Designing a minibinder for the RCK C-terminal domain of CE2102

How can a small helical protein cover a surface where oily side chains lie among charged ones? Burying hydrocarbon is generally favorable, but taking water away from a charge is costly unless a partner replaces it. That is the problem posed by the target, the RCK C-terminal domain of the uncharacterized transporter CE2102 from Corynebacterium efficiens.

Target sequence: AKNAGVAVQELTGRRVRVTRDDLPAISNIPELLDLEVIVSRVERRGQHDQFIPEEGDRTRLGDILTVVGSDDELERAVGLLGE

Starting binder, 94 residues: NEEDDKEQIVPEEELEKYRKKIKSYSKEAKKLIKLLKKIKHKNKEEILELVEFILDILNVAKRMVKRKFFKLSKIRRHFKIVAELFQTIYNLLN

The two are predicted to dock like this:
């Protein structure tokens, strides 16, 4: 095959609802939960617009985080953050 | 490297390296948007979503560089994920 041995780590985004109230600041979530992901957007209940998290921003229960990473890392993220 | 995991005032020569990288990645992302507007492709919508992730992550990196106080491992994670997003896009274009 022309591409034998290609080990491409494919990434995507997943929307994850926060069901915990004990999470660190959003920018620190990947490091502190040992996840190879980035939180790129937050959708907050009662607001139409998503926002890009600022340094120091924290989650609230029911937030929907857009999390970017591999499928494996995103499954881990869902298990640690909520659903 | 343990020192990469601590917040520090980042030297200007490192900041300039990161600024150049952000500019290069941003240029590539914008080029992809222009290309995608001109073509039909079965994965066009998925690819455009991935480009949006790239731009959002680069915006975060740009804010870090502007602040000049951050962990080197954090900005490297942002760039690693951006590079992997580009690879994902190119695989989808094939």
């Amino acid at each position: 095959a022309k591409n034998a041995g290609v080990a491409v780590q494919e990434l995507t985004g997943r929307r994850v609802r926060v069901t915990r109230d004990d999470l660190p600041a959003i920018s620190n979530i990947p490091e502190l939960l040992d996840l190879e992901v980035i939180v790129s957007r937050v959708e907050r209940r009662g607001q139409h617009d998503q926002f890009i998290p600022e340094e120091g921003d924290r989650t609230r229960l029911g937030d929907i985080l857009t999390v970017v990473g591999s499928d494996d890392e995103l499954e881990r993220a869902v298990g640690l953050l909520g659903e | 490297n343990e020192e990469d995991d601590k917040e520090q005032i980042v030297p200007e020569e490192e900041l300039e390296k990161y600024r150049k990288k952000i500019k290069s990645y941003s240029k590539e992302a914008k080029k992809l948007i222009k290309l995608l507007k001109k073509i039909k492709h079965k994965n066009k919508e998925e690819i455009l979503e991935l480009v949006e992730f790239i731009l959002d992550i680069l915006n975060v990196a740009k804010r870090m560089v502007k602040r000049k106080f951050f962990k080197l491992s954090k900005i490297r994670r942002h760039f690693k994920i951006v590079a992997e997003l580009f690879q994902t896009i190119y695989n989808l274009l094939n």

Every structure and binding outcome here is a computed prediction, not a measurement. Each round makes one or more swaps in the current lead, the best binder so far.

Q: What happens on changing histidine 78 to isoleucine and isoleucine 81 to methionine, both in helix 3?

A: Predicted affinity falls sharply. Both original residues rest against target Ile38, and binder Ile81 also meets target Val37. The model cannot place the variant reliably, and the two effects cannot be separated.

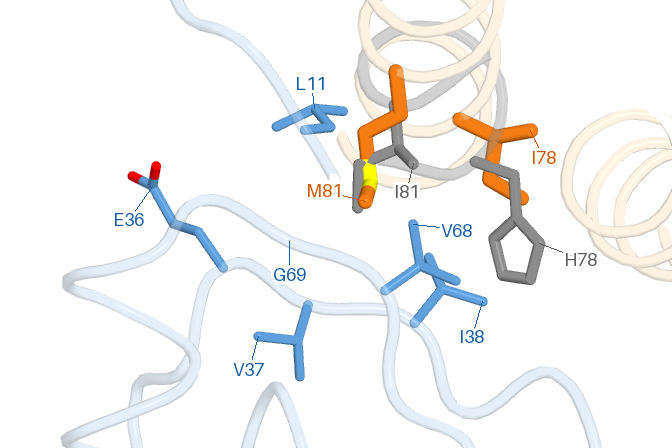
Isoleucine 81 to methionine and histidine 78 to isoleucine, with old side chains gray, new ones orange, and target residues, including Val37 and Ile38, blue. Here and below, any dashes link polar atoms that lie close in one sampled model; the text counts only contacts that most of the models share.

Q: What about asparagine 91 to tryptophan, late in helix 3?

A: This variant is less likely to bind, by the model. Binder Asn91 only grazes target Val8 and Glu10. The bulky ring may be hard to accommodate, but there is no dependable structure to confirm that.

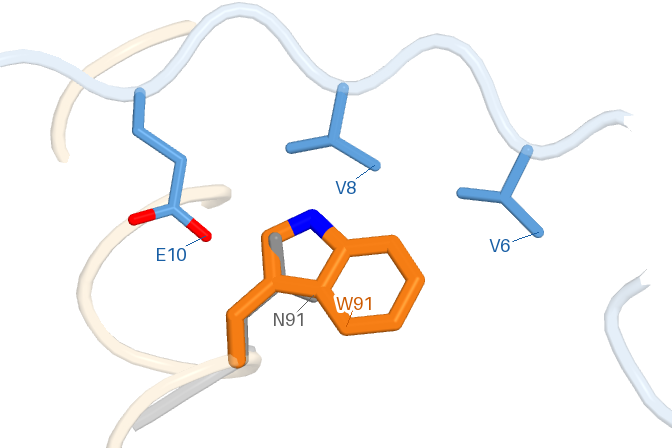
Asparagine 91 to tryptophan, overlaid on the earlier pose near target Val6, Val8 and Glu10.

Q: How do lysine 74 to arginine and isoleucine 81 to phenylalanine fare together in helix 3?

A: Predicted affinity rises greatly, making this the current lead. Binder Arg74 keeps lysine's hydrogen bond to target Asn28 and salt bridge to Glu55, adding contact with Ser27 and a bridge to Glu31. Binder Phe81 still meets target Val37 and Ile38 but also reaches Leu11 and Val68. Broader charge pairing, fuller hydrophobic burial or both could outweigh the packing lost at target Pro30 and Glu10.

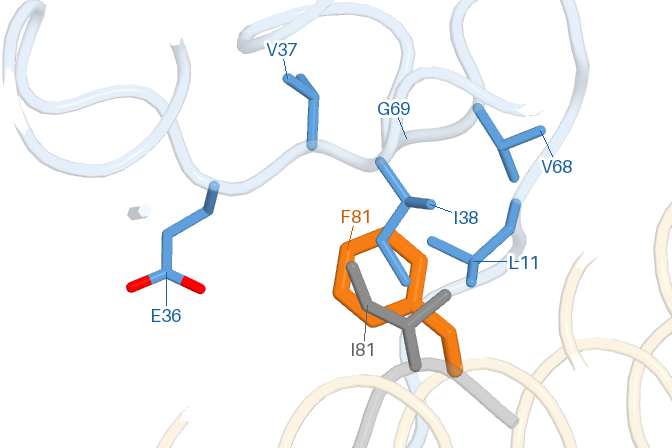
Isoleucine 81 to phenylalanine among target Leu11, Val37, Ile38 and Val68.

Q: What follows from phenylalanine 81 to lysine?

A: The swap is predicted to be severely damaging, and no trustworthy complex emerges. Replacing the ring presumably brings a charge among the target's leucine, valine and isoleucine side chains, which cannot compensate for its lost water.

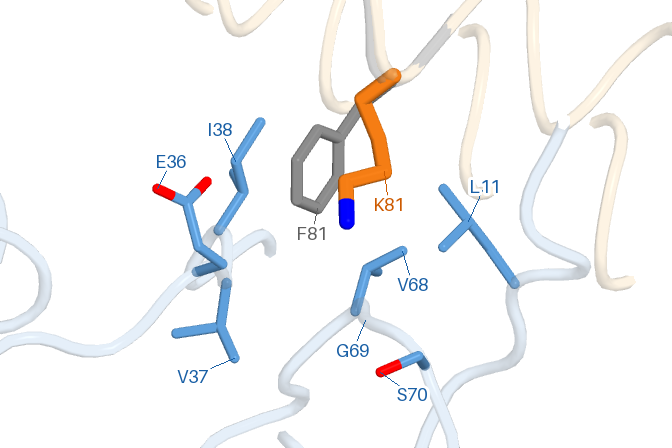
Phenylalanine 81 to lysine, overlaid on the earlier pose near target Leu11, Val37 and Ile38.

Q: What does asparagine 59 to isoleucine do in helix 2?

A: It is predicted to be beneficial and joins the current lead. Both side chains lie against target Ile52, but hydrocarbon probably suits that neighbor better than an amide does. Binder Asp56 also gains contact with target Ile52, and binder Phe81 with target Glu36.

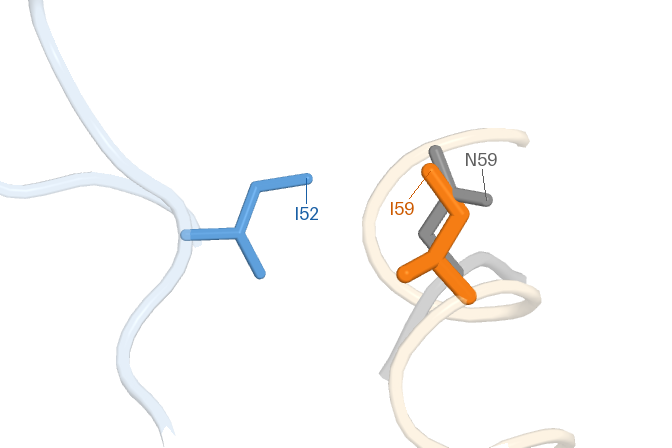
Asparagine 59 to isoleucine beside target Ile52.

Q: How does phenylalanine 81 to tryptophan compare?

A: Predicted affinity is far lower, with no reliable docking. Phenylalanine already spans target Leu11, Val37, Ile38 and Val68, so the larger double ring may exceed the available room.

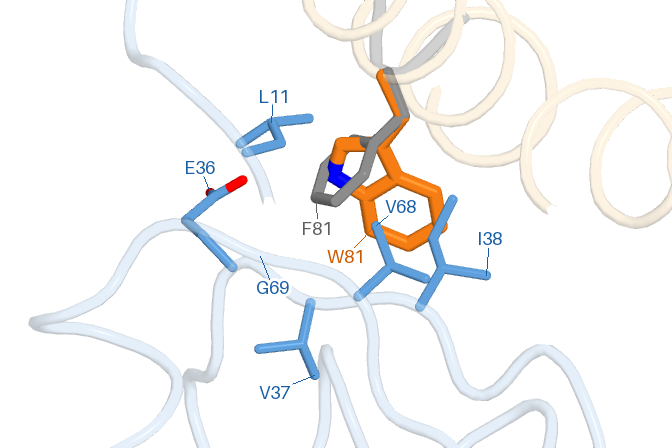
Phenylalanine 81 to tryptophan, overlaid on the earlier pose near target Leu11, Ile38 and Val68.

Q: What if helix 2 takes phenylalanine 53 to isoleucine and isoleucine 59 to leucine?

A: Predicted affinity falls steeply. Binder Phe53 covers Gly13, Thr66 and Val68 on the target's strands, whereas isoleucine reaches only Val68. Binder Leu59 still touches target Ile52, and binder Arg77 gains target Ile38. Glycine leaves a flat surface that suits a ring, so lost coverage is a plausible cause, though neither swap is tested alone.

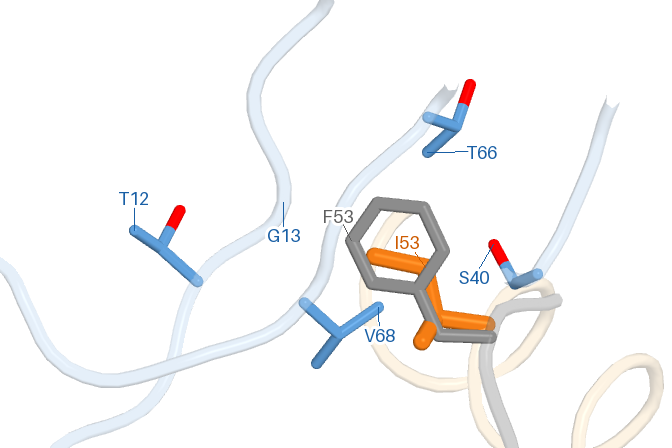
Phenylalanine 53 to isoleucine facing target Gly13, Thr66 and Val68.

Q: What comes of phenylalanine 81 to glutamine with asparagine 91 to histidine?

A: The pair is predicted to be strongly deleterious, and its placement is uncertain. Binder Asn91 hardly reaches target Glu10, so suspicion falls on position 81, where a polar amide replaces a ring on the target's hydrophobic patch.

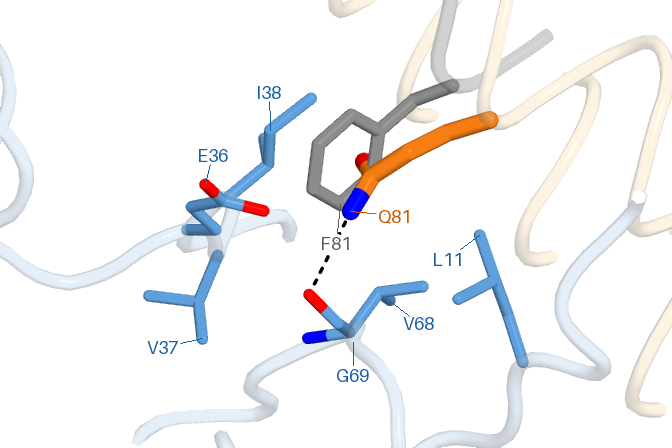
Phenylalanine 81 to glutamine near target Leu11, Val37, Ile38 and Val68.

Q: And phenylalanine 81 to histidine?

A: By the model, this variant is much less likely to bind, and it has no dependable pose. Histidine keeps a flat ring, but its polar nitrogens probably suit target Leu11, Val37 and Ile38 poorly.

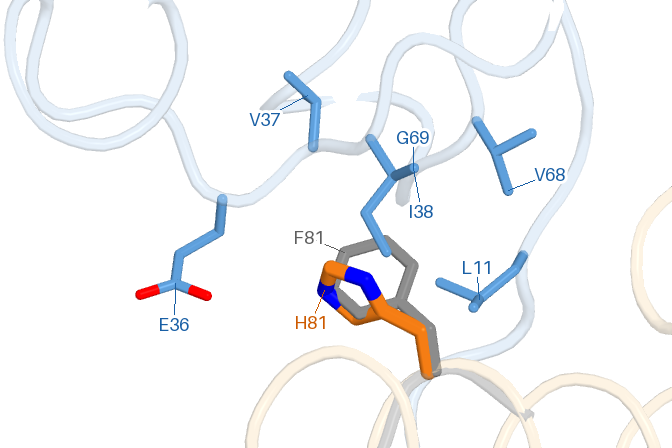
Phenylalanine 81 to histidine, overlaid on the earlier pose near target Leu11, Val37 and Ile38.

Q: What results from leucine 50 to tyrosine, in helix 2, with phenylalanine 81 to glutamine?

A: Predicted affinity is much lower. Binder Leu50 only brushes target Leu11 and Thr12, and the new contacts cannot be trusted. Both rounds with Gln81 fare badly, which implicates it without isolating it.

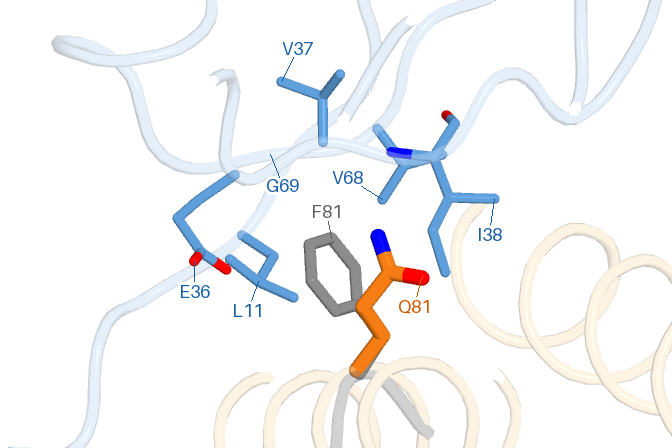
Phenylalanine 81 to glutamine, overlaid on the earlier pose near target Leu11, Ile38 and Val68.

Q: What is the effect of arginine 63 to asparagine in helix 2?

A: It is predicted to be neutral and is not kept. Binder Arg63 forms a salt bridge with target Glu54 and hydrogen bonds to the backbone of Ile52 and Pro53, while asparagine scarcely reaches Glu54. Perhaps water replaces those bonds at little cost. Elsewhere, binder Ile57 gains target Val68, and binder Phe81 loses target Glu36.

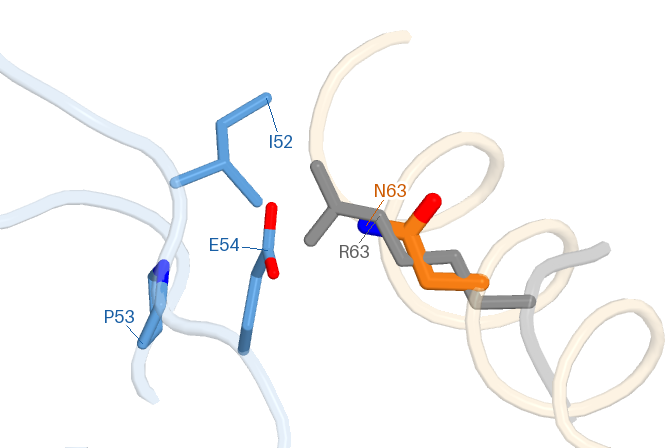
Arginine 63 to asparagine beside target Ile52, Pro53 and Glu54.

Q: How about histidine 78 to arginine with phenylalanine 81 to tyrosine?

A: Together they are predicted to be highly damaging. Binder Arg78 still meets target Ile38, and binder Tyr81 keeps the hydrophobic contacts while hydrogen bonding to the target backbone at Glu36 and Val37. Binder Arg63 loses its backbone bonds, but the previous round suggests those are dispensable. The contacts do not readily explain this result.

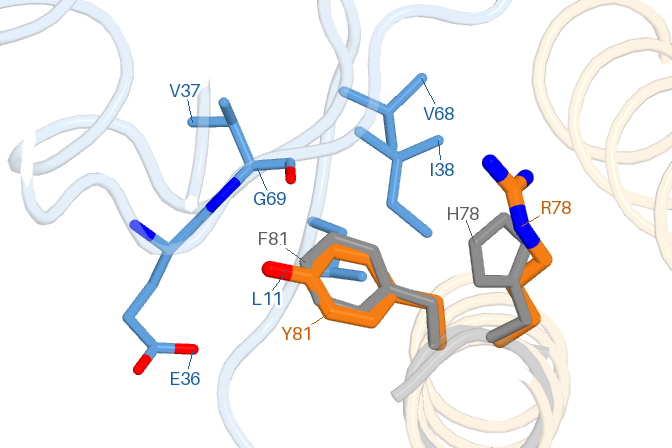
Phenylalanine 81 to tyrosine and histidine 78 to arginine near target Glu36, Val37 and Ile38.

Q: What happens with arginine 63 to tyrosine plus arginine 77 to tyrosine?

A: Predicted affinity falls a long way, and the model finds no convincing arrangement. Binder Arg77, in helix 3, pairs with target Glu36 and bonds to the backbone of Leu35. Since position 63 can give up its bridge to target Glu54, losing Arg77 may matter more, although tyrosine could be awkward at either site.

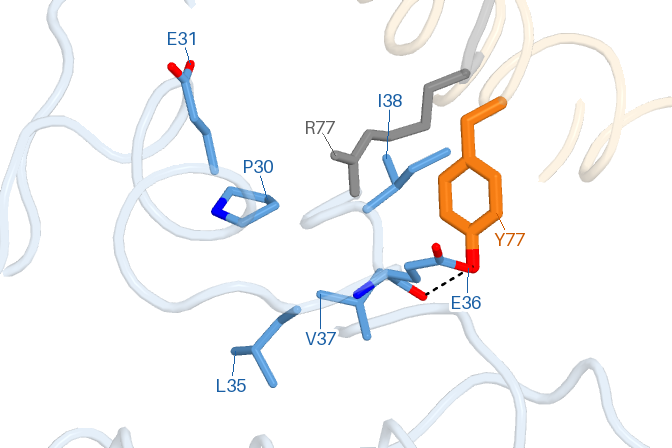
Arginine 77 to tyrosine near target Pro30, Leu35 and Glu36.

Q: Where does phenylalanine 81 to arginine lead?

A: Predicted affinity is far lower, and the binding geometry is unresolved. As with lysine, the likely cost is pressing a charge against target Leu11, Val37, Ile38 and Val68.

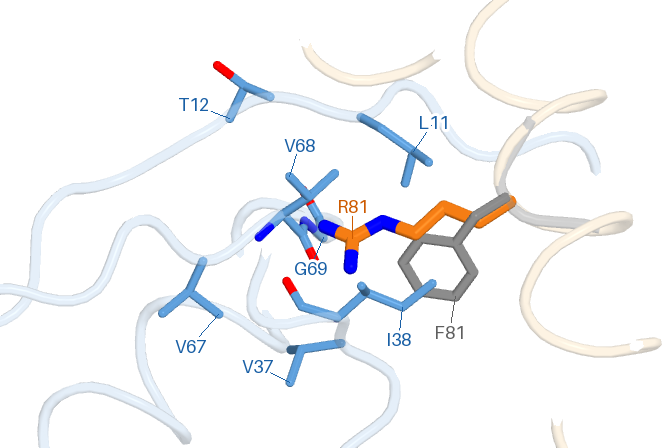
Phenylalanine 81 to arginine, overlaid on the earlier pose near target Leu11, Val37 and Val68.

Q: What does arginine 77 to glutamate do?

A: It is predicted to be severely deleterious. No reliable structure results, but reversing the charge would turn a salt bridge with target Glu36 into repulsion along an acidic loop.

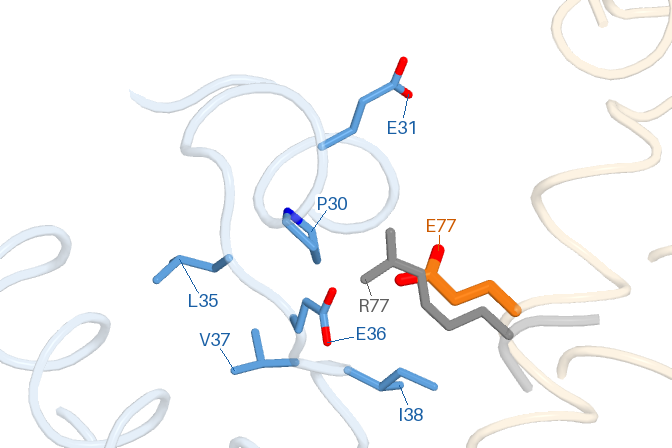
Arginine 77 to glutamate near target Glu31, Leu35 and Glu36.

Q: How does arginine 67 to histidine fare in helix 2?

A: The swap is predicted to be tolerated, with little change, so the current lead stays. Binder Arg67 pairs with target Glu55, whereas histidine makes no lasting contact, and binder Arg74 loses its bridge to target Glu31. These pairings apparently add little.

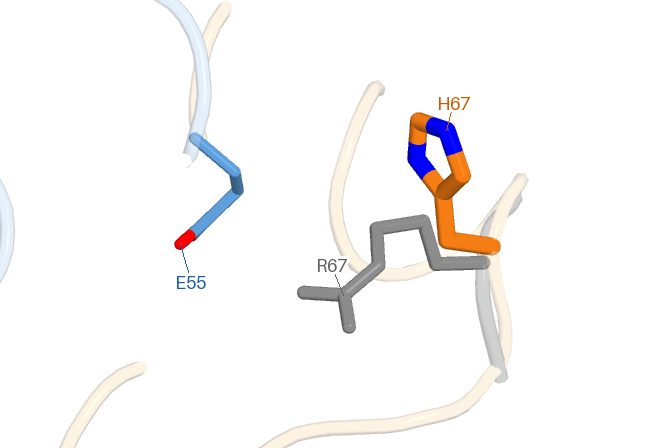
Arginine 67 to histidine near target Glu55.

Q: What about valine 60 to glutamine, in helix 2, with phenylalanine 81 to isoleucine?

A: Predicted affinity is higher, and both swaps enter the current lead. Binder Val60 only skims target Ile52, while glutamine lies against it and hydrogen bonds to the backbone of target Val39. Binder Ile81, the starting residue, keeps target Leu11, Val37 and Ile38 but gives up Glu36 and Val68. Binder Arg77 trades its bond to target Leu35 for contact with Pro30 and Ile38. Satisfying a strand's backbone may supply the gain, but neither swap is isolated.

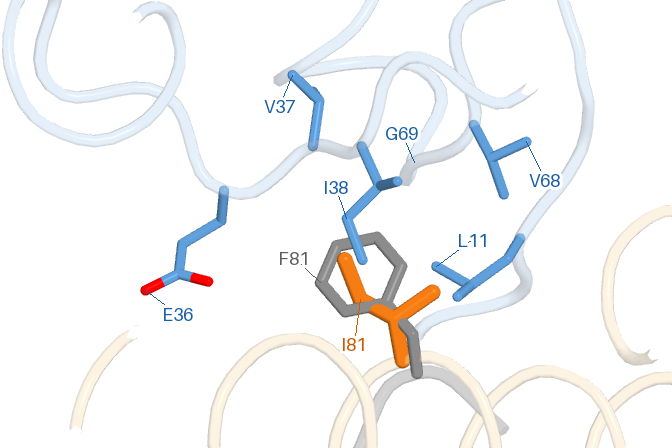
Phenylalanine 81 to isoleucine among target Leu11, Val37, Ile38 and Val68.

Q: What does asparagine 91 to histidine do alone?

A: Predicted affinity is about the same, and the swap is not kept. Histidine settles against target Glu10, which asparagine only brushes. This supports Gln81 as the cause of the earlier loss when the two were paired.

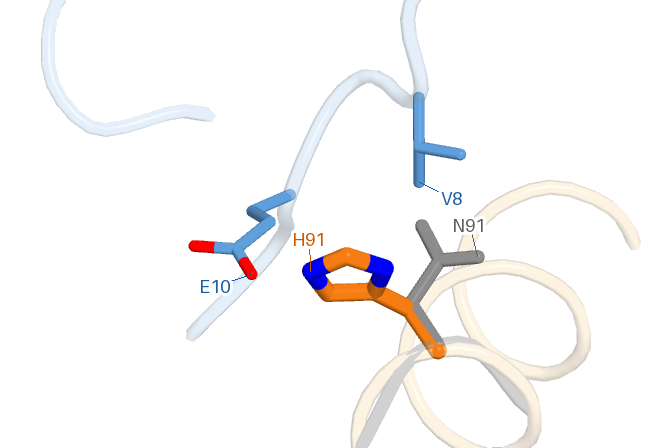
Asparagine 91 to histidine beside target Val8 and Glu10.

The best design overall comes from round 17, with predicted affinity far above the start and a confidently modelled interface. Its net swaps are asparagine 59 to isoleucine, valine 60 to glutamine and lysine 74 to arginine.

Final sequence: NEEDDKEQIVPEEELEKYRKKIKSYSKEAKKLIKLLKKIKHKNKEEILELVEFILDILIQAKRMVKRKFFKLSRIRRHFKIVAELFQTIYNLLN

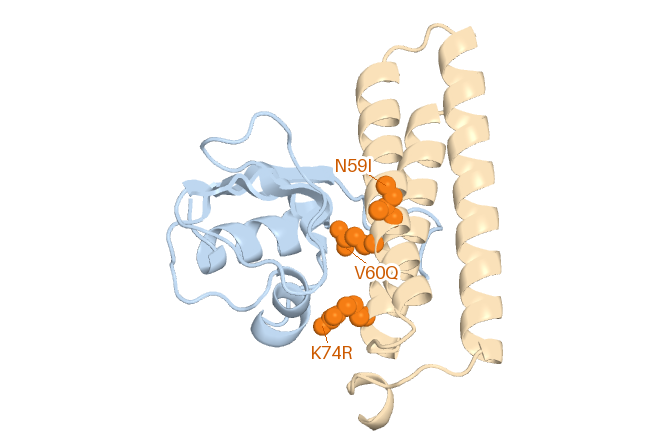
The whole final complex, with the target pale blue, the binder pale orange and side chains that differ from the start as orange spheres.

The predictions favor a binder with a well-fitted nonpolar center. Binder position 81 suits isoleucine or phenylalanine against target Leu11, Val37 and Ile38. Charged residues, histidine and tryptophan are disfavored there, as are the paired swaps containing glutamine, tyrosine or methionine. The preferred designs keep Phe53 over target Gly13, Thr66 and Val68, keep His78 against target Ile38, and set the hydrophobic Ile59 against target Ile52.

Around that center, the predictions favor positive charge facing the acidic loops, above all binder Arg77 at target Glu36, where a negative charge should be avoided. Binder Arg74, near target Asn28 and Glu55, and binder Gln60, at the backbone of target Val39, also appear useful, though each arrives with another swap. Binder positions 63, 67 and 91 are more forgiving, accepting asparagine, histidine and histidine respectively, but tryptophan at 91 is best avoided.